Mutating a nanobody against a HEAT repeat-containing protein

The target is a HEAT repeat-containing protein from Achromobacter sp. MFA1 R4, possibly a single domain of it: MANLYTKSEIERLLGSTDRSVVADALLNLCFNSDDPEWILDKCIQAIKDGGDDEIKGLAITCIGHVARMHKRIDRNRVMPILDRELDNPVLSGRAQDALDDIDQFVE

The starting nanobody, numbered sequentially along its chain, is: EVQLVESGGGLVQAGGSLRLSCVASGITDGLIVVAWYRQPPGNERDWVATIFEDFILYADSVKGRFTVSRDNAKNTLYLQMNSLEPEDTATYYCWDYGTAIWGQGTLVTVSS

Folding the sequences together gives this model.
């Protein structure tokens, strides 16, 4: 139950049909990896593979965390994803917060 | 050094309520990502709820009965537990994802 996973284990857990397992995996990759490009890849995949607004919301919030902590993010990959979610009334606030983080913290 | 201390556990009758606290010390950026877990007697720890900034997720077994909240000024996470059932009997722990630190736990016993 102490939840330190390898990248391979995280990628397996992200494929789970159990939302709590996917959420735990996202939180672990976001906080326990020093590889911001890999974190971003997984967050984008979670948003694109979608289906569950809670999981998408978590992944969007993780993108904001990457911007704040790592100061670098590939805007070409992220902006279309976040802009699309501005049209989702459930996720628009989270998408705007992540966009604000990118504006404030990313060089 | 990071420490997490849970409190608020006790004995309560089924249908009752309790509020648990998790106080963090040694965290320079405040509580960022914390989860509540519980360990029923003789069983493994089960996830209960997670809070990440303003994002909150609940296990299906507690949705609608348990509420997580946070006081960033006090570095304290709360778990409000309502409509308690005997199956909620467990030692409740908080867990910080950033430091991978567990609290010592607080025992909740729900009697029928």

Every structure and binding outcome here comes from prediction rather than measurement.

Round 1. What happens when the binder's CDR3 receives the mutation Y97W?

Result: It is predicted to weaken binding. The original tyrosine hydrogen-bonds to target D24 and rests against target L27 and N28. Tryptophan is bulkier and has no hydroxyl, so it may fit this spot poorly, but the mutant cannot be placed reliably enough to tell. The starting design remains the parent sequence.

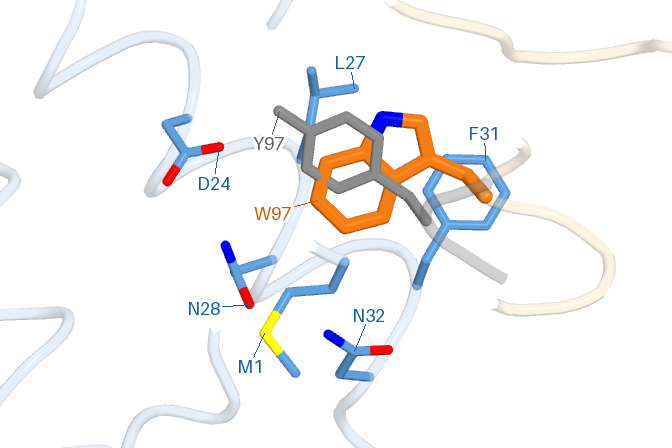
Y97W near target D24, L27, N28 and F31, with the old side chain gray, the new one orange and target residues blue. Throughout, dashed lines are the polar contacts of just the one model drawn; the text counts only contacts that most of the models share.

Round 2. How does the binder fare with E53K in CDR2 together with Y97R?

Result: Predicted affinity is lower, and both are dropped. Binder E53 forms a salt bridge with target R68, which lysine would turn into a meeting of like charges. Arginine at 97 could in principle pair with target D24, but gives up the aromatic ring. With no trustworthy pose, neither explanation can be checked.

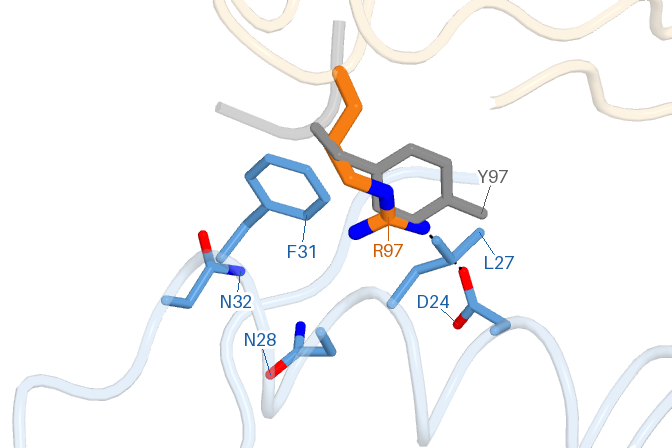
Y97R with target D24, L27, N28 and F31.

Round 3. What is the effect of combining L57M in CDR2 with A100Q in CDR3?

Result: The pair is expected to enhance affinity and enters the parent sequence. Leucine 57 touches only target E54, whereas the longer, flexible methionine also reaches target R19, A23 and I55. Glutamine 100 meets target N3, where alanine had no stable contact. The added surface may outweigh two losses elsewhere, binder R45's contact with target M1 and binder D54's salt bridge with target R94. Neither mutation can be credited alone.

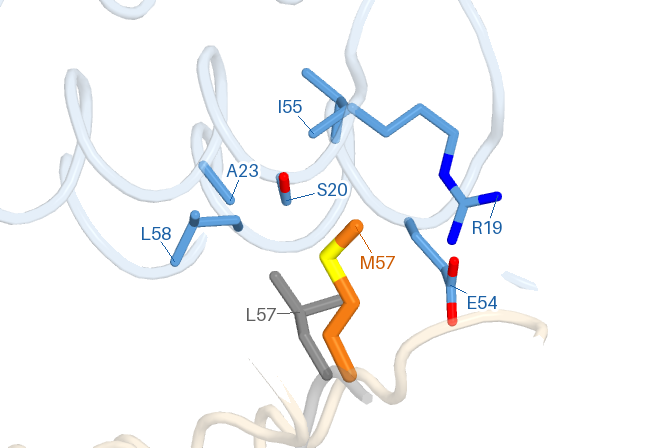
L57M among target R19, A23, E54 and I55.

Round 4. Y97F removes just the hydroxyl from the binder's tyrosine. Does that matter?

Result: The mutation is disfavored by the calculation and is discarded. Phenylalanine keeps the contact with target L27 and adds one with target F31, but cannot hydrogen-bond to target D24. Since the ring is preserved, the hydroxyl's bond to that carboxylate is the likely missing ingredient.

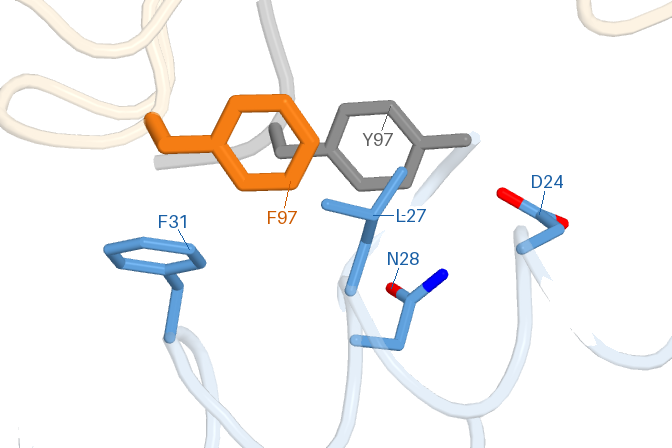
Y97F beside target D24, L27 and F31.

Round 5. What does Q100M do in the binder's CDR3?

Result: Predicted affinity is about the same, so Q100 stays. Glutamine lies against target N3, while methionine lies against target L4 and N32. That polar and nonpolar side chains of similar length do equally well suggests an undemanding position beside these target loop and helix residues.

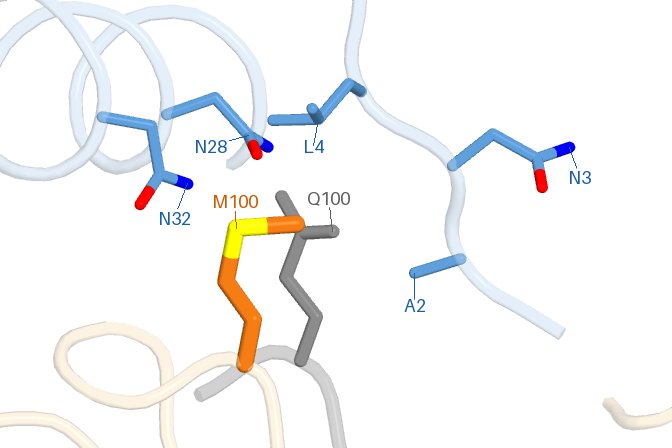
Q100M near target N3, L4 and N32.

Round 6. How do F55Y in CDR2 and Y97W perform together?

Result: They are predicted to weaken binding greatly, and neither is kept. In the parent sequence, binder F55 nestles against target E54, L58 and R94, and binder Y97 bonds to target D24. The mutant's placement is too uncertain to read new contacts from. Y97W was already disfavored alone, and the extra hydroxyl at 55 evidently does not rescue it.

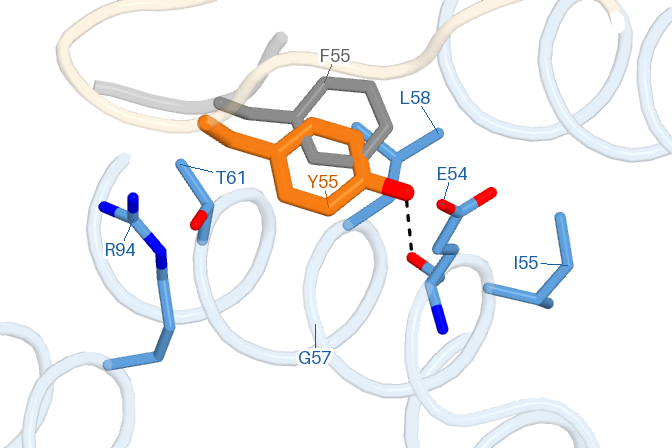
F55Y with target E54, L58 and R94.

Round 7. What if the binder takes two aliphatic residues, through E53L and Y97I?

Result: This design is far inferior by the score and is set aside. Leucine cannot reproduce binder E53's salt bridge with target R68, nor can isoleucine supply the tyrosine's hydrogen bond to target D24. Losing both polar links is a plausible cause, although no dependable pose emerges to confirm it.

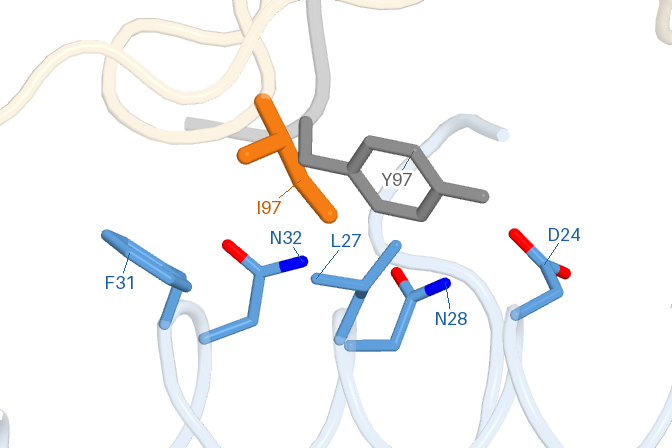
Y97I near target D24, L27 and F31.

Round 8. What follows from the polar substitutions I56T, in CDR2, and Y97Q?

Result: Predicted affinity is much lower, leaving the parent sequence unchanged. Binder I56 only grazes target E54, so suspicion falls more naturally on position 97. Glutamine can donate a hydrogen bond, but is shorter than tyrosine and offers target L27 no ring. This remains an inference, as the mutations come together and the pose is unresolved.

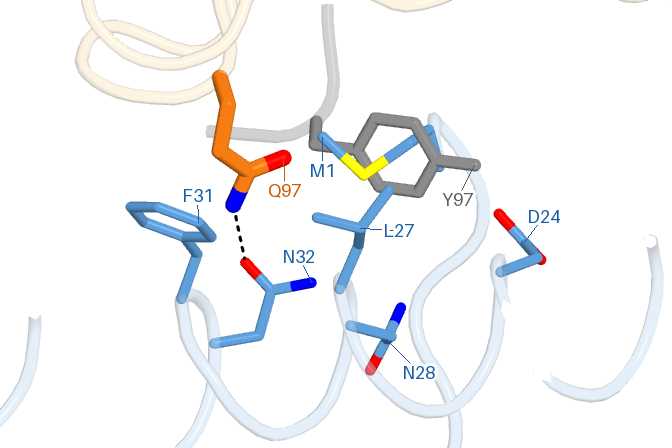
Y97Q alongside target D24, L27 and N28.

Round 9. How does the binder respond to G98R in CDR3?

Result: The mutation is predicted to strengthen binding and is carried forward. Glycine merely brushes target N32, while arginine lies against target F31. Its long side chain probably helps by covering more of that aromatic ring, which binder I32 and V33 also contact in the starting design. No salt bridge accompanies the new charge.

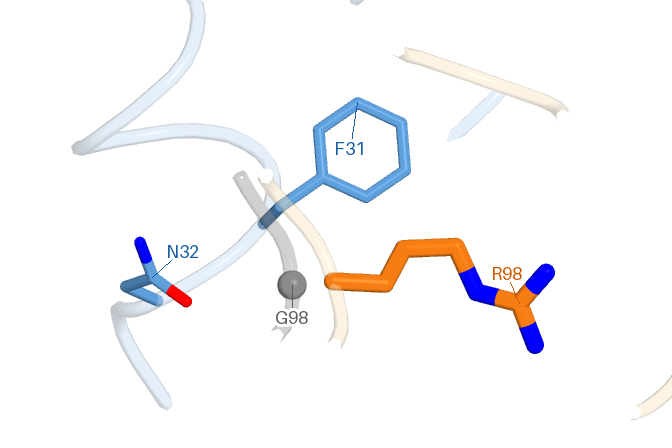
G98R with target F31 and N32.

Round 10. What comes of F52L and Y58F, both in the binder's CDR2?

Result: The combination is expected to reduce affinity and is not retained. Leucine 52 touches the same target residues as phenylalanine: L27, F31, L58 and T61. Binder position 58 goes from no lasting contact to a glancing one with target R19 and E54. Binder T50 and F55 gain contacts, while E53 loses target T61. These changes do not clearly explain the result, though leucine may fill the hydrophobic patch less fully than a ring does.

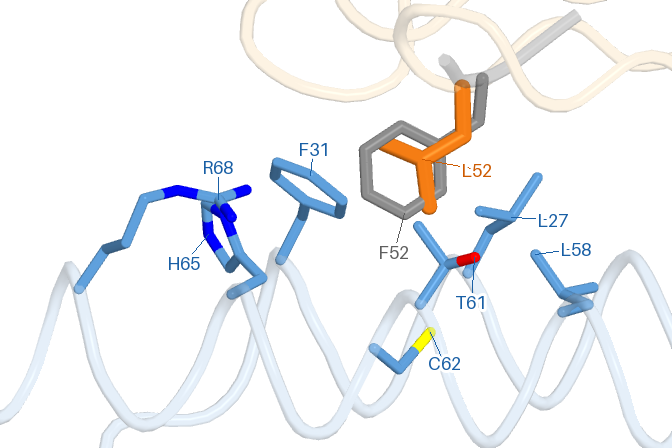
F52L among target L27, F31, L58 and T61.

Round 11. What happens when two binder side chains are cut back, with E53D and R98G?

Result: The calculation strongly disfavors the pair, so E53 and R98 stay. Aspartate preserves the salt bridge with target R68 but no longer reaches target T61, and glycine gives up target F31. New contacts from binder T50 and F55 do not compensate. Undoing round 9 probably explains part of the loss, and the shorter acid may add to it.

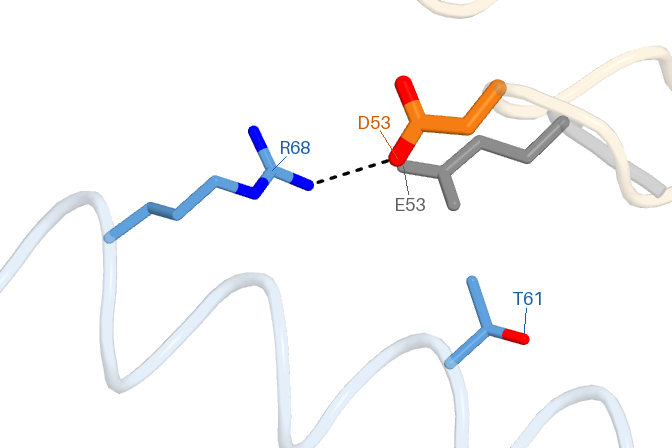
E53D with target T61 and R68.

Round 12. What is the outcome of V33A in CDR1 combined with D54K in CDR2?

Result: The design is superior by the score and becomes the parent sequence. Binder D54 makes a backbone hydrogen bond to target R94 but sits near the like-charged target D97. Lysine forms a salt bridge with that aspartate and lies along target R94. Alanine 33 keeps target F31 while letting go of target L27. Turning repulsion into attraction is the more obvious explanation, but the two mutations are not tested separately.

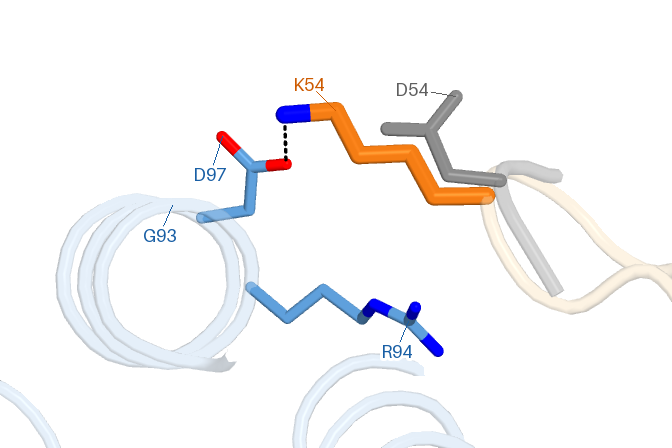
D54K near target G93, R94 and D97.

Round 13. What does trimming the binder's tyrosine to a methyl group, Y97A, do?

Result: It is expected to reduce affinity sharply, and tyrosine is retained. Alanine still touches target L27 and F31, but loses target N28 and the hydrogen bond to target D24. Binder Y37 picks up a bond to that aspartate, and binder W47 and F52 gain contacts, while binder I32, E53 and K54 each lose one. A bond to target D24 from elsewhere apparently cannot replace a ring and hydroxyl at this position.

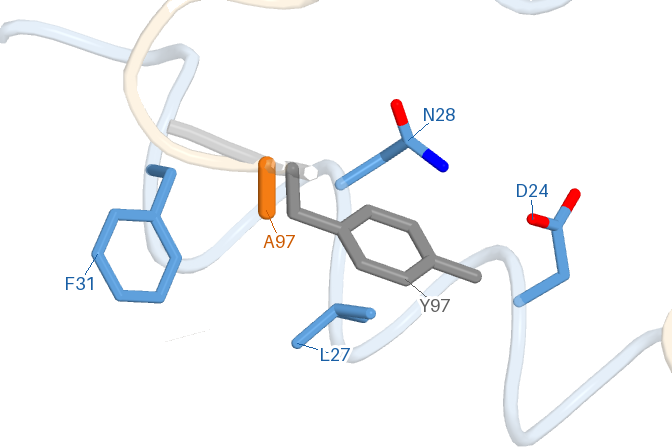
Y97A with target D24, L27, N28 and F31.

Round 14. How does removing a CDR2 side chain altogether, with E53G, affect the design?

Result: Predicted affinity is lower, and the mutation is dropped. In this parent sequence, binder E53 leans on target T61 and no longer shows its salt bridge with target R68. Glycine loses the T61 contact, and in CDR3, Y97 slips from target N28 and Q100 from target N32. The glutamate may therefore matter for its reach and for steadying the loop, beyond any role of its charge.

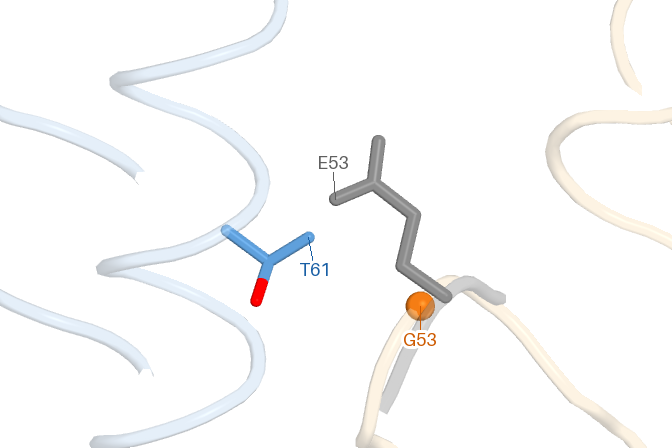
E53G beside target T61.

Round 15. What do I32L in CDR1 and F55Y in CDR2 do as a pair?

Result: They are predicted to weaken binding and are not adopted. Leucine 32 loses isoleucine's contact with target F31. Tyrosine 55 leaves phenylalanine's place against target A23, E54 and L58, moving to target T61 and R94 and hydrogen-bonding to target D97. The pose shifts: binder Y37 gains target L4 and D24, while binder E53, K54 and M57 each lose a contact. The new hydrogen bonds seem not to repay the disturbed packing, though either mutation could be responsible.

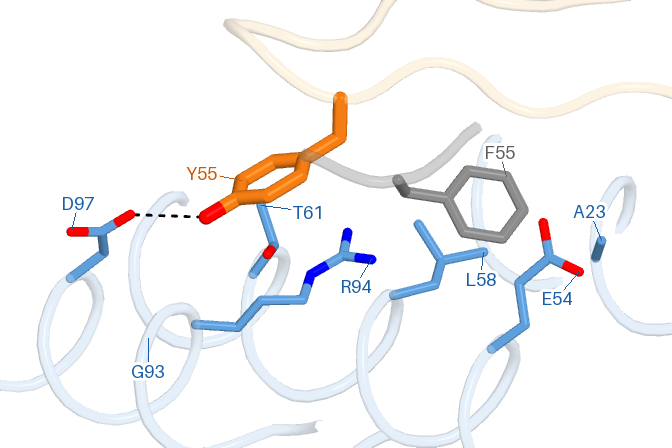
F55Y among target A23, E54, L58, T61, R94 and D97.

Round 16. R98Q swaps a charged CDR3 side chain for a neutral one. What changes?

Result: The two designs are about level by the score, and R98 remains. Glutamine rests against target F31 just as arginine does. Taken with round 9, this suggests that the position benefits from a side chain long enough to reach the ring, with positive charge optional.

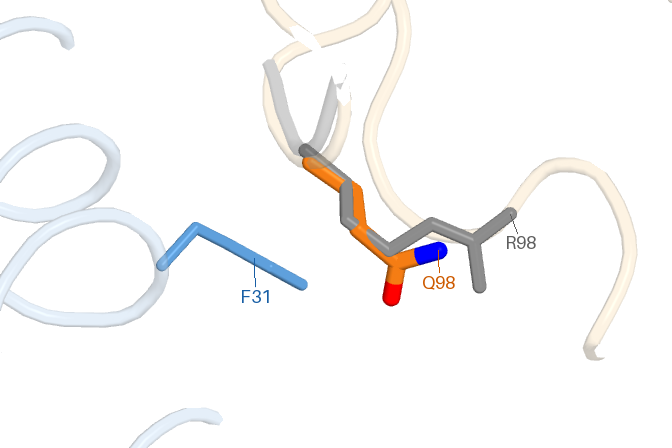
R98Q next to target F31.

Round 17. How does the binder fare with the ring substitutions F55Y and Y97H?

Result: Predicted affinity is far lower, and the parent sequence stands. Tyrosine 55 again leaves target A23, E54 and L58 for target R94 and a hydrogen bond to target D97. Histidine keeps target L27 and F31 but misses target N28 and D24, perhaps because it is shorter than tyrosine. Binder Y37 takes over the bond to D24, binder I32, E53 and K54 lose contacts, and E53 ends up near the like-charged target D101. Both substitutions may contribute.

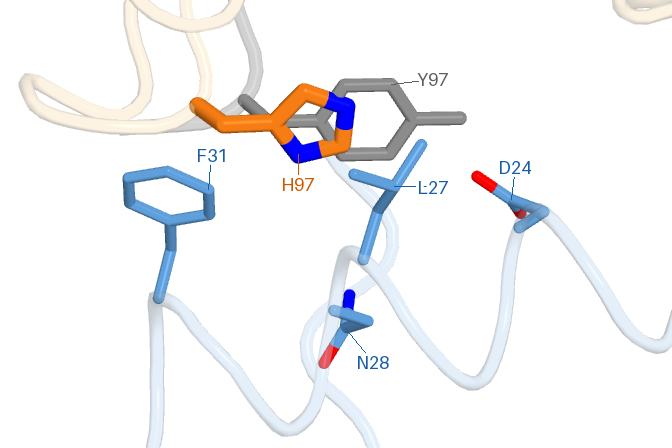
Y97H with target D24, L27, N28 and F31.

The best design overall comes from round 12 and carries V33A, D54K, L57M, G98R and A100Q. It is far superior to the start by the score, and its interface is predicted with confidence: EVQLVESGGGLVQAGGSLRLSCVASGITDGLIAVAWYRQPPGNERDWVATIFEKFIMYADSVKGRFTVSRDNAKNTLYLQMNSLEPEDTATYYCWDYRTQIWGQGTLVTVSS

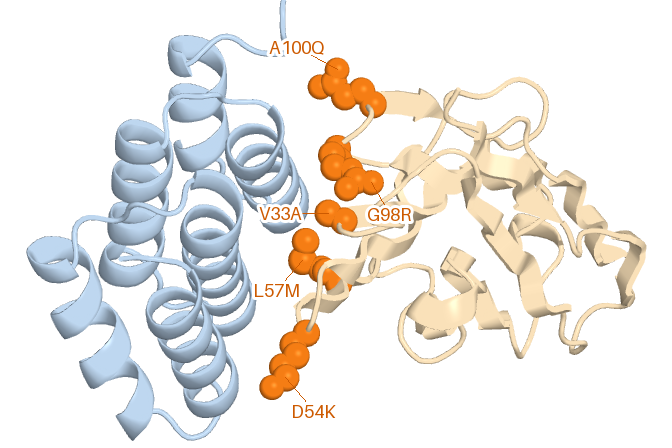
The final complex, with the target pale blue, the binder pale orange and the side chains that differ from the start as orange spheres.

For this target, the predictions favor aromatic side chains against a largely helical surface, supported by a few well-placed polar links. The clearest preference is tyrosine at binder position 97, with its hydroxyl on target D24 and its ring against target L27, N28 and F31. Every design that replaces it has lower predicted affinity. Phenylalanine is favored at binder 52, over target L27, F31, L58, T61 and H65, and at binder 55, against target A23, E54 and L58, although alternatives at both appear only in paired mutations.

Around these rings, the calculations favor covering target F31 with binder I32, A33 and a long side chain at 98, either arginine or glutamine. They also favor glutamate at binder 53 against target T61. Lysine at binder 54, paired with target D97, and methionine at 57, across target R19, S20 and A23, each arrive in a favored pair. Binder position 100 accepts glutamine, which finally hydrogen-bonds to target N32, or methionine.

The predictions argue against glycine at binder 53 or 98 and against any loss of the ring or hydroxyl at 97. More tentatively, they disfavor an acid at binder 54 facing target D97, and a hydroxyl at 55 that gains a hydrogen bond while giving up the packing against target L58.